The target was an HTH marR-type domain-containing protein from unclassified Chloroflexota.

Target sequence: METEKERLIREIHQLGKEISHSMERYACGAWIDLDLTIGQLKSLMLIDFEGGICVKDLASALKMAPSNATNLVDSLVKAGLVSREENPGDRRMMLLKTTPQGKNLTTNLRESAMRQMSELLTQFSLDGLRALADGLNTFLKLVKAQEIRSDKIPPSQSQTIKLTAPQEEKQQ

Starting minibinder sequence: MTEREKFLTYAILFVLDVIEDIRNGKFTPELQDFHLLAILEMASGSGDAELMKSLYEAYQKARNR

Computed backbone of the complex, before any changes:
């Protein structure tokens, strides 16, 4: 016999799964219009975030073979979104950077994502927003209690946060 | 990049990985739980880039096991 708490936990997991699948369909429609694969989009976002990254480090961050990363980069260069530049410290290693067009695309993606999230929240009733906020506050308190008990967890912040670096607890 | 731009970058990368895992049939219950936490963080409106980064990195660890 399932308790009410067990039923609600299962329901929350099921709702989370349904939300994830709904976001997959919605994001697919919006981002498919960019005529880029998921791998190409991730590569572009990482190159923009790092401000300059070599293909080897990009491949590592994406957990893919270097040849596959090179193919993704070649397509982004052909699309005019990424350029290869010489690394002043190592002429054999080219740095990947976003072009102005690539930068505009990543900026537009971030703005579109923010707008979509804001539009969804405005459709909530006031009672719906209160319930969500109450749940999030409770969850945040539990997570913070876990961090205190774990100790040694930062806070933090890694140094300059790089997507290729392991997550680290740095100072805060 | 601003804190908001960093937050949105991690959120987009997270969602792209989720889409890929769903499409490839690799969206396990553990990964679903991490994404639920990210959804809640996005809904909070906090814009906490460090928290979103931590959630993204936890997702990456779990998906690469």
């Amino acid at each position: 016999m399932e308790t009410e708490k067990e039923r609600l936990i299962r329901e929350i997991h099921q709702l989370g799964k349904e939300i994830s699948h709904s976001m997959e369909r919605y994001a697919c429609g919006a981002w498919i219009d960019l005529d880029l694969t998921i791998g190409q989009l991730k590569s572009l976002m990482l190159i923009d975030f790092e401000g300059g990254i070599c293909v080897k480090d990009l491949a590592s961050a994406l957990k893919m073979a270097p040849s596959n990363a090179t193919n993704l980069v070649d397509s982004l260069v052909k699309a005019g979104l990424v350029s290869r530049e010489e690394n002043p410290g190592d002429r054999r290693m080219m740095l990947l950077k976003t072009t102005p067009q690539g930068k505009n695309l990543t900026t537009n993606l971030r703005e579109s994502a923010m707008r979509q999230m804001s539009e969804l929240l405005t459709q909530f009733s006031l009672d719906g927003l209160r319930a969500l906020a109450d749940g999030l506050n409770t969850f945040l308190k539990l997570v913070k209690a876990q961090e205190i008990r774990s100790d040694k967890i930062p806070p933090s912040q890694s140094q300059t946060i790089k997507l290729t670096a392991p997550q680290e607890e740095k100072q805060q | 990049m601003t804190e908001r731009e960093k937050f949105l970058t991690y959120a987009i990368l997270f969602v792209l990985d989720v889409i890929e895992d769903i499409r490839n049939g690799k969206f396990t219950p553990e990964l679903q739980d991490f994404h639920l936490l990210a959804i809640l963080e996005m809904a909070s409106g906090s814009g906490d880039a460090e928290l979103m980064k931590s959630l993204y990195e936890a997702y990456q660890k779990a998906r690469n096991r």

All structures and binding outcomes described here were computed rather than measured.

## Mutant 1

Once D17L and H35R were introduced, the starting design became a far weaker binder in the prediction, and both were dropped. Binder D17 had formed a salt bridge with target K42, and binder H35 a hydrogen bond with target S20. Leucine cannot pair with a charge, and arginine may be too long for the serine contact, but the mutant could not be placed reliably on the target to check either idea.

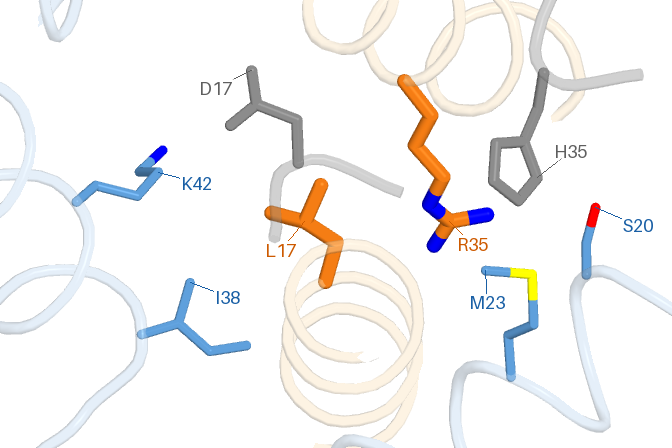
H35R and D17L overlaid on the earlier pose near target S20 and K42, with old side chains gray, new ones orange and target residues blue. These views use one predicted model apiece and draw its polar contacts as dashes; the text follows the consensus of the predictions, so the two can differ.

## Mutant 2

When R4I, E5Q, E20L and R23Q were introduced, the predicted complex was far weaker, with no dependable binding mode. Binder R4 and E5 had rested against target M114 and R110, while binder E20 and R23 had formed salt bridges with target K42 and E24. Losing these charge pairs was one plausible cause.

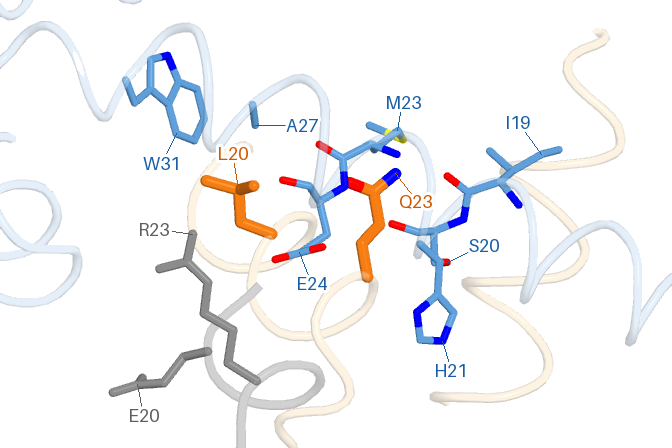
E20L and R23Q overlaid on the earlier pose, with target E24, A27 and W31.

## Mutant 3

E50H with E57D did essentially nothing to predicted binding relative to the working design, and neither was kept. Although the binder shifted, neither helix 3 position held a steady target contact before or after.

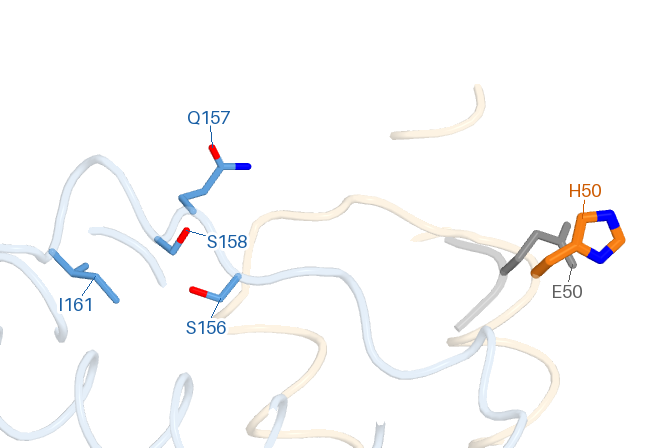
E50H with target S156, Q157, S158 and I161.

## Mutant 4

Within the binder, I19M, R23S, F27W and L37A together decreased predicted affinity. Binder M19 kept most of the isoleucine's contacts, but S23 lost the salt bridge to target E24. The binder moved, gaining helix 2 contacts with target H13, G16 and I19, while its R4, T9 and L13 lost target M114, M45 and K42, respectively. The gains apparently did not offset the losses along helix 1.

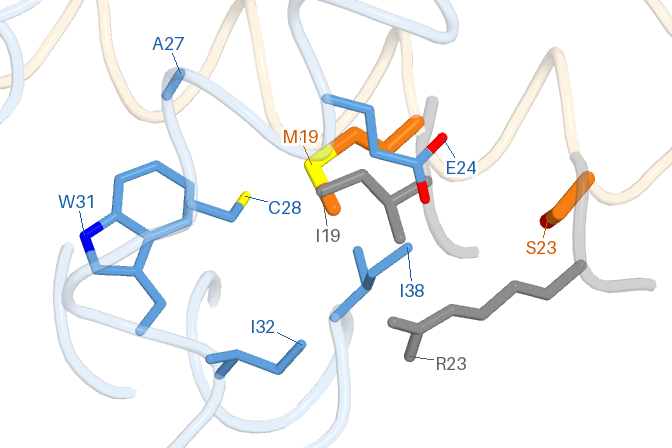
I19M and R23S with target E24, C28, W31 and I38.

## Mutant 5

F27L was estimated to leave binding about the same and was not retained. This binder loop position went from lying against target S20 to only grazing it, suggesting that the aromatic ring contributed little.

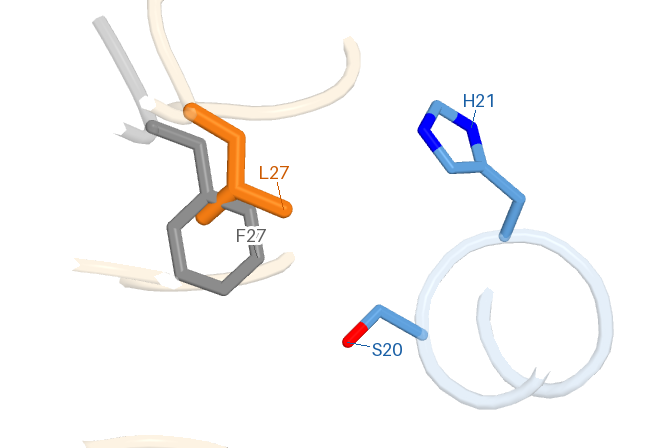
F27L with target S20 and H21.

## Mutant 6

Once L8I, I12M, L13M and F27V were introduced, the binder was predicted to bind more weakly. In a shifted pose, binder I8 kept its partners, but M13 lost target L46 and V27 lost target S20. Binder positions 12, 15 and 19 all parted from target W31, so poorer packing around this large hydrophobic ring was a likely contributor.

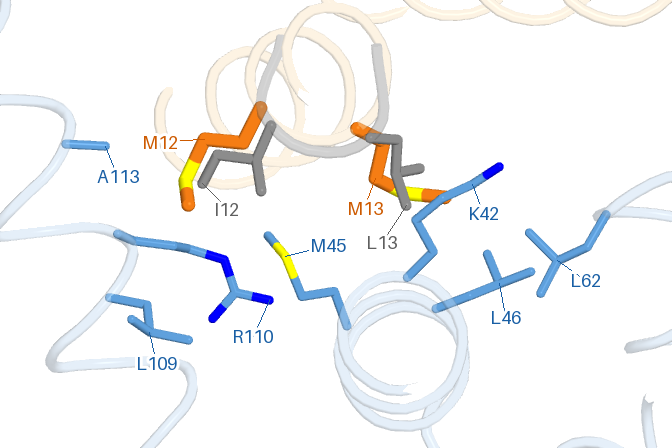
I12M and L13M with target K42, M45, L46 and L109.

## Mutant 7

When E20A, R23A, L37E and M42L were introduced, the modelled complex was far weaker and its geometry uncertain. As in mutant 2, the binder's salt-bridge partners for target K42 and E24 were removed. L37E also put a charge where leucine had met target F139, and M42L reshaped the side chain facing target M117, so no single cause could be assigned.

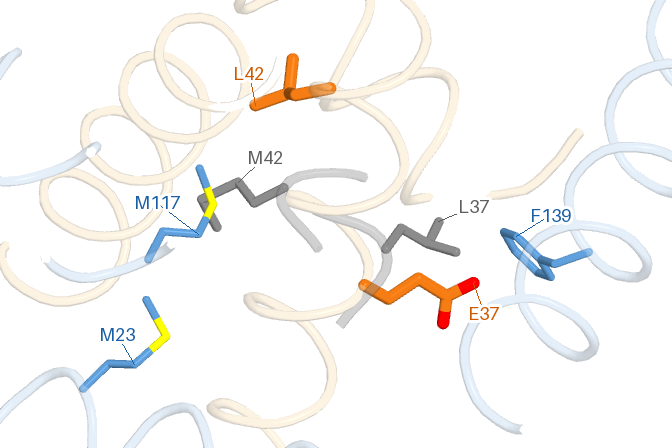
L37E and M42L overlaid on the earlier pose, with target M23, M117 and F139.

## Mutant 8

Relative to the working design, the combination of I12P, D33N, H35M and A43V greatly reduced predicted binding and left no reliable pose. Binder I12 had sat among target W31, M45, L109, R110 and A113, and a proline there probably disturbed helix 1. H35M also removed the ring that had hydrogen-bonded to target S20.

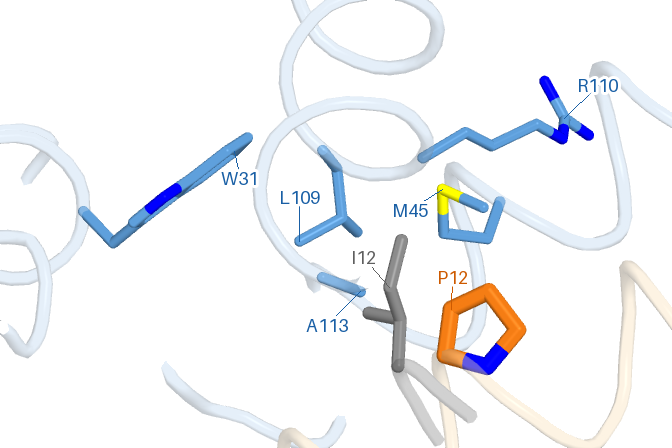
I12P with target W31, M45, L109, R110 and A113.

## Mutant 9

Within the binder, L36I did not appreciably alter predicted affinity and was not adopted. The helix 2 isoleucine sat more closely against target G16, but this conservative exchange brought no evident benefit.

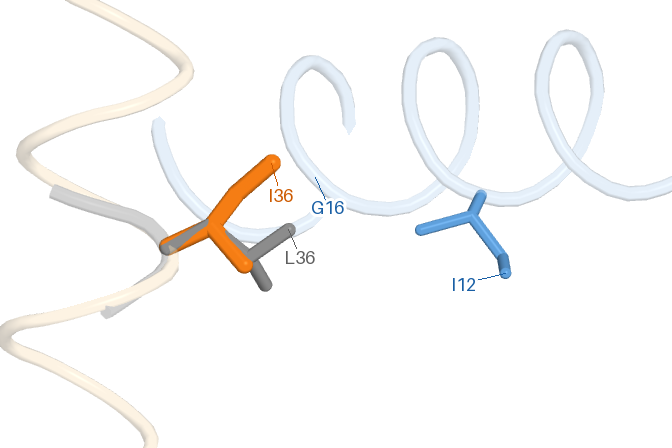
L36I with target I12 and G16.

## Mutant 10

I12E, D17Y, L37R and E57P were estimated to diminish binding sharply, and the starting sequence remained the working design. No trustworthy complex emerged. Possible causes included charges at the hydrophobic contacts of binder positions 12 and 37, loss of the D17 salt bridge to target K42, and a proline in helix 3.

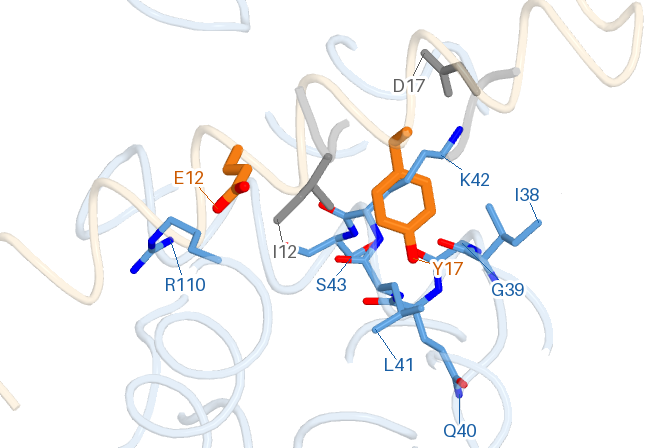
I12E and D17Y overlaid on the earlier pose, with target I38, K42 and R110.

## Mutant 11

Once V15E, I22R, G47F and N64F were introduced, the binder was predicted to bind more tightly, and this mutant became the working design. Binder I22 had touched target S20, H21 and E24, whereas R22 formed a salt bridge with that glutamate. In a binder loop, F47 reached target M114, adding a hydrophobic contact that glycine had lacked. Binder E15 and F64 kept the existing contacts with target W31 and K63. The new interactions at 22 and 47 offered the simplest explanation, although neither was tested alone.

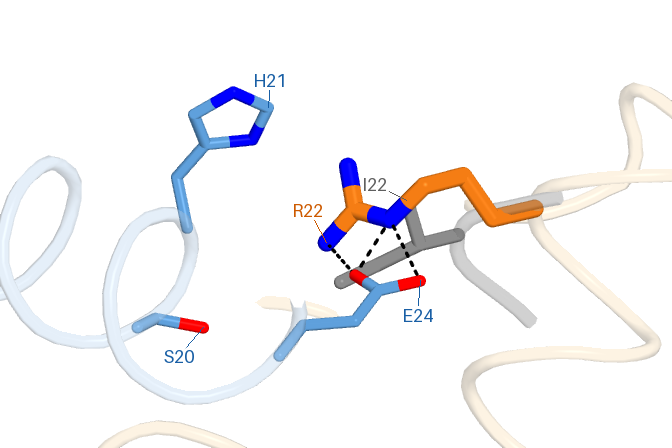
I22R with target S20, H21 and E24.

## Mutant 12

When V18A and F64R were introduced, the predicted complex was about as tight as before, and neither was kept. Binder position 18 lost only a glancing contact with target E24. Binder R64 stayed against target K63 despite their like charges, suggesting that phenylalanine was not essential there.

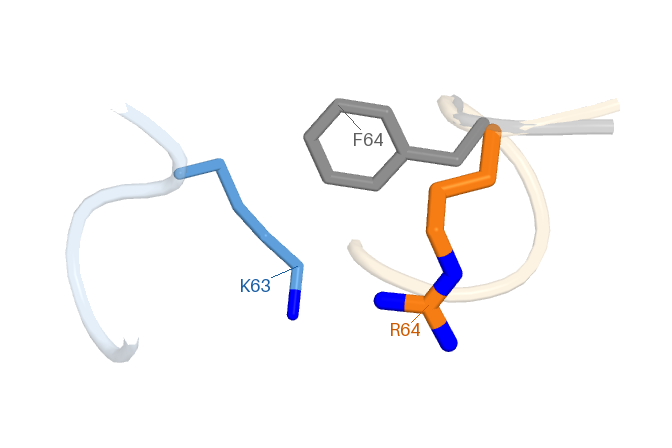
F64R beside target K63, with the earlier binder overlaid on the new pose.

## Mutant 13

The predicted effect of L13F, I19M, R23H and L36I was to reduce binding relative to the working design. As the pose shifted, binder F13 exchanged target K42 for M45, and binder M19 lost target I38. Binder H23 made no steady contact, while I36 added target I19 and S20. Because L36I alone had been neutral in the starting design, the helix 1 mutations were the likelier cause.

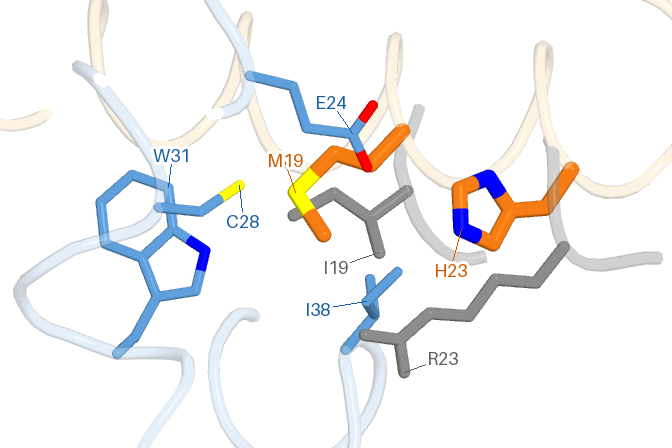
I19M and R23H with target E24, C28, W31 and I38.

## Mutant 14

Within the binder, A62E left computed affinity essentially unaltered and was not carried forward. Neither side chain at this helix 3 position engaged the target consistently.

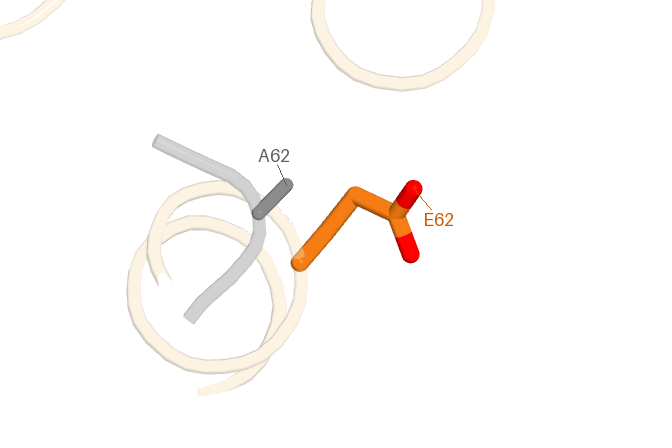
A62E, with no target residue close enough to be drawn.

## Mutant 15

R4K was estimated to boost binding and entered the working design. Near the start of helix 1, arginine had by then only brushed target M114, whereas lysine settled against it. Binder E15 and R22 also gained contacts with target A27 and H21. With the charge unchanged, the benefit probably reflected a better fit of the slimmer side chain.

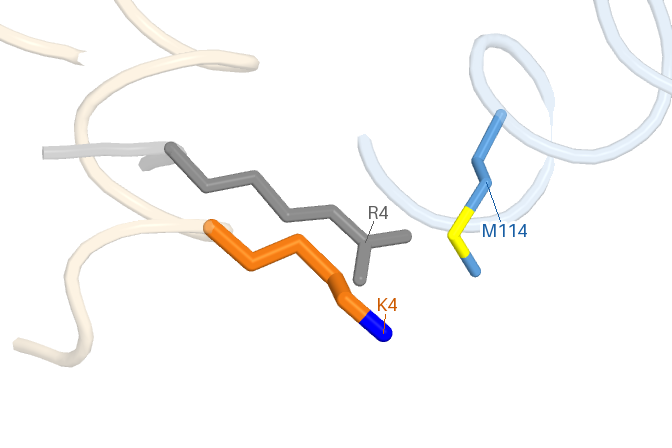
R4K with target M114.

## Mutant 16

Once Q32N and F34L were introduced, the design became a tighter binder in the prediction, and both were kept. Binder Q32, on helix 2, had hydrogen-bonded to the backbone of target H13 and touched target G16 and K17. The shorter N32 stayed against K17 and hydrogen-bonded to target S20 instead. That bond may have suited the site better, although an indirect effect of binder position 34, which had no steady target contact in either form, could not be excluded.

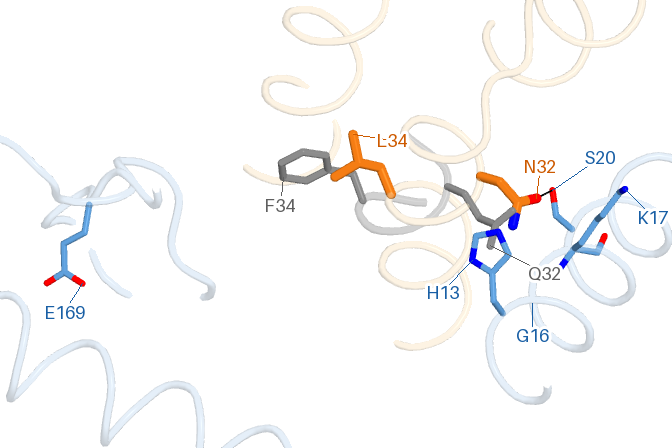
Q32N and F34L with target H13, G16, K17 and S20.

## Mutant 17

When F7V was introduced, the modelled complex was weaker, so phenylalanine stayed. Its marginal contact with target M117 disappeared, and binder E20 lost target I38. These small changes did not fully explain the result; the ring may also have supported the binder's own fold.

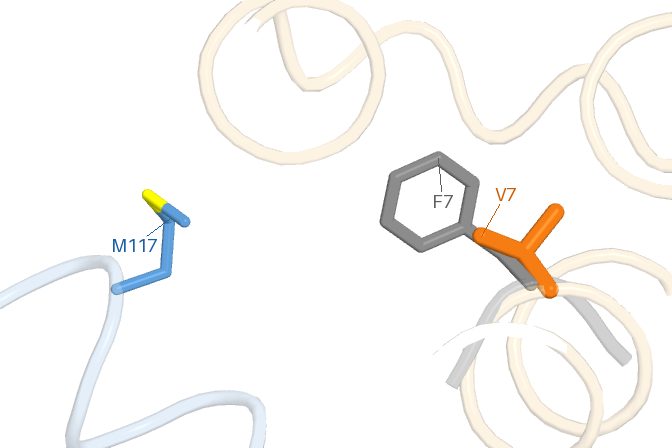
F7V with target M117.

## Mutant 18

Relative to the working design, E3D did essentially nothing to predicted binding and was set aside. It preserved the charge at a helix 1 position with no persistent target contact.

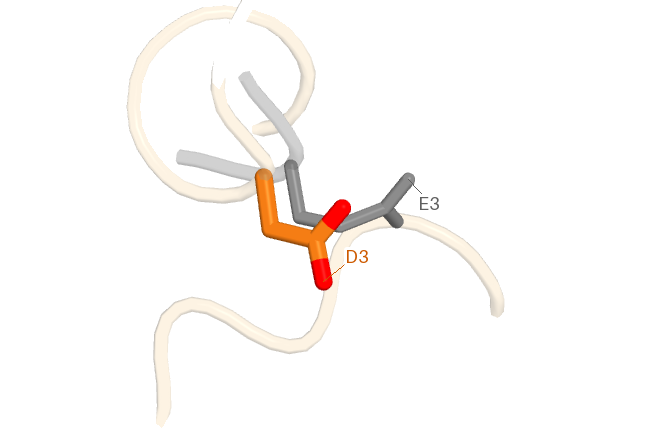
E3D, with no target residue near enough to be shown.

## Mutant 19

Within the binder, A49V and L51A made no appreciable difference to predicted affinity and were not kept. Neither helix 3 position engaged the target steadily. New contacts elsewhere, from binder L13 and A43 to target M45 and M117, brought no evident gain.

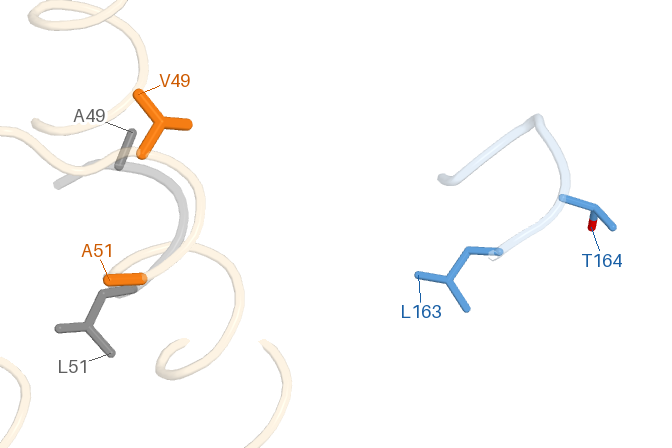
L51A and A49V with target L163 and T164.

## Final design

The best design carried R4K, V15E, I22R, Q32N, F34L, G47F and N64F. It was predicted to bind far better than the starting design, with a confidently modelled interface.

Final sequence: MTEKEKFLTYAILFELDVIEDRRNGKFTPELNDLHLLAILEMASGSFDAELMKSLYEAYQKARFR

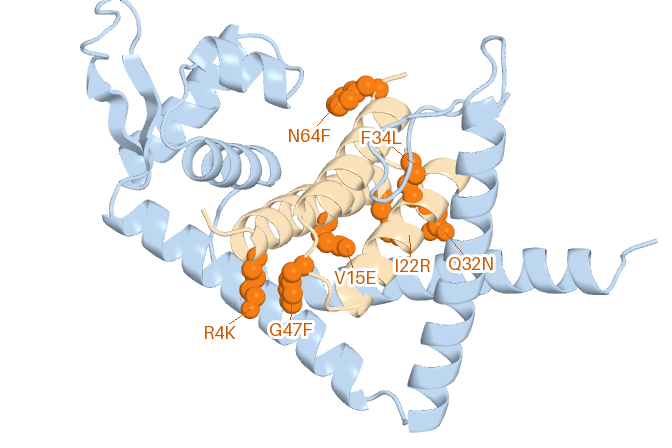
The final complex, with the target pale blue, the binder pale orange and side chains that differ from the start as orange spheres.

## What the predictions favored

The predictions favored a hydrophobic face on binder helix 1, with L8, I12, L13, L16 and I19 covering target W31, I38, M45, L46, L109 and M114. Complementary charges bordered it: an acid at binder position 17 for target K42, and arginine at 22 for target E24. On helix 2, the polar N32 and H35 hydrogen-bonded to target S20, while binder K4 and F47 lay against target M114. Single mutations supported lysine over arginine at binder position 4 and phenylalanine over valine at 7; the other preferences were inferred from contacts and combined mutations.

The predictions disfavored combinations that put proline or a charge at binder position 12, charged position 37, replaced the branched side chains at 12, 13 or 19 with methionine or phenylalanine, or removed partners of target K42, E24 and S20. Mutations confined to positions without steady target contacts made little predicted difference.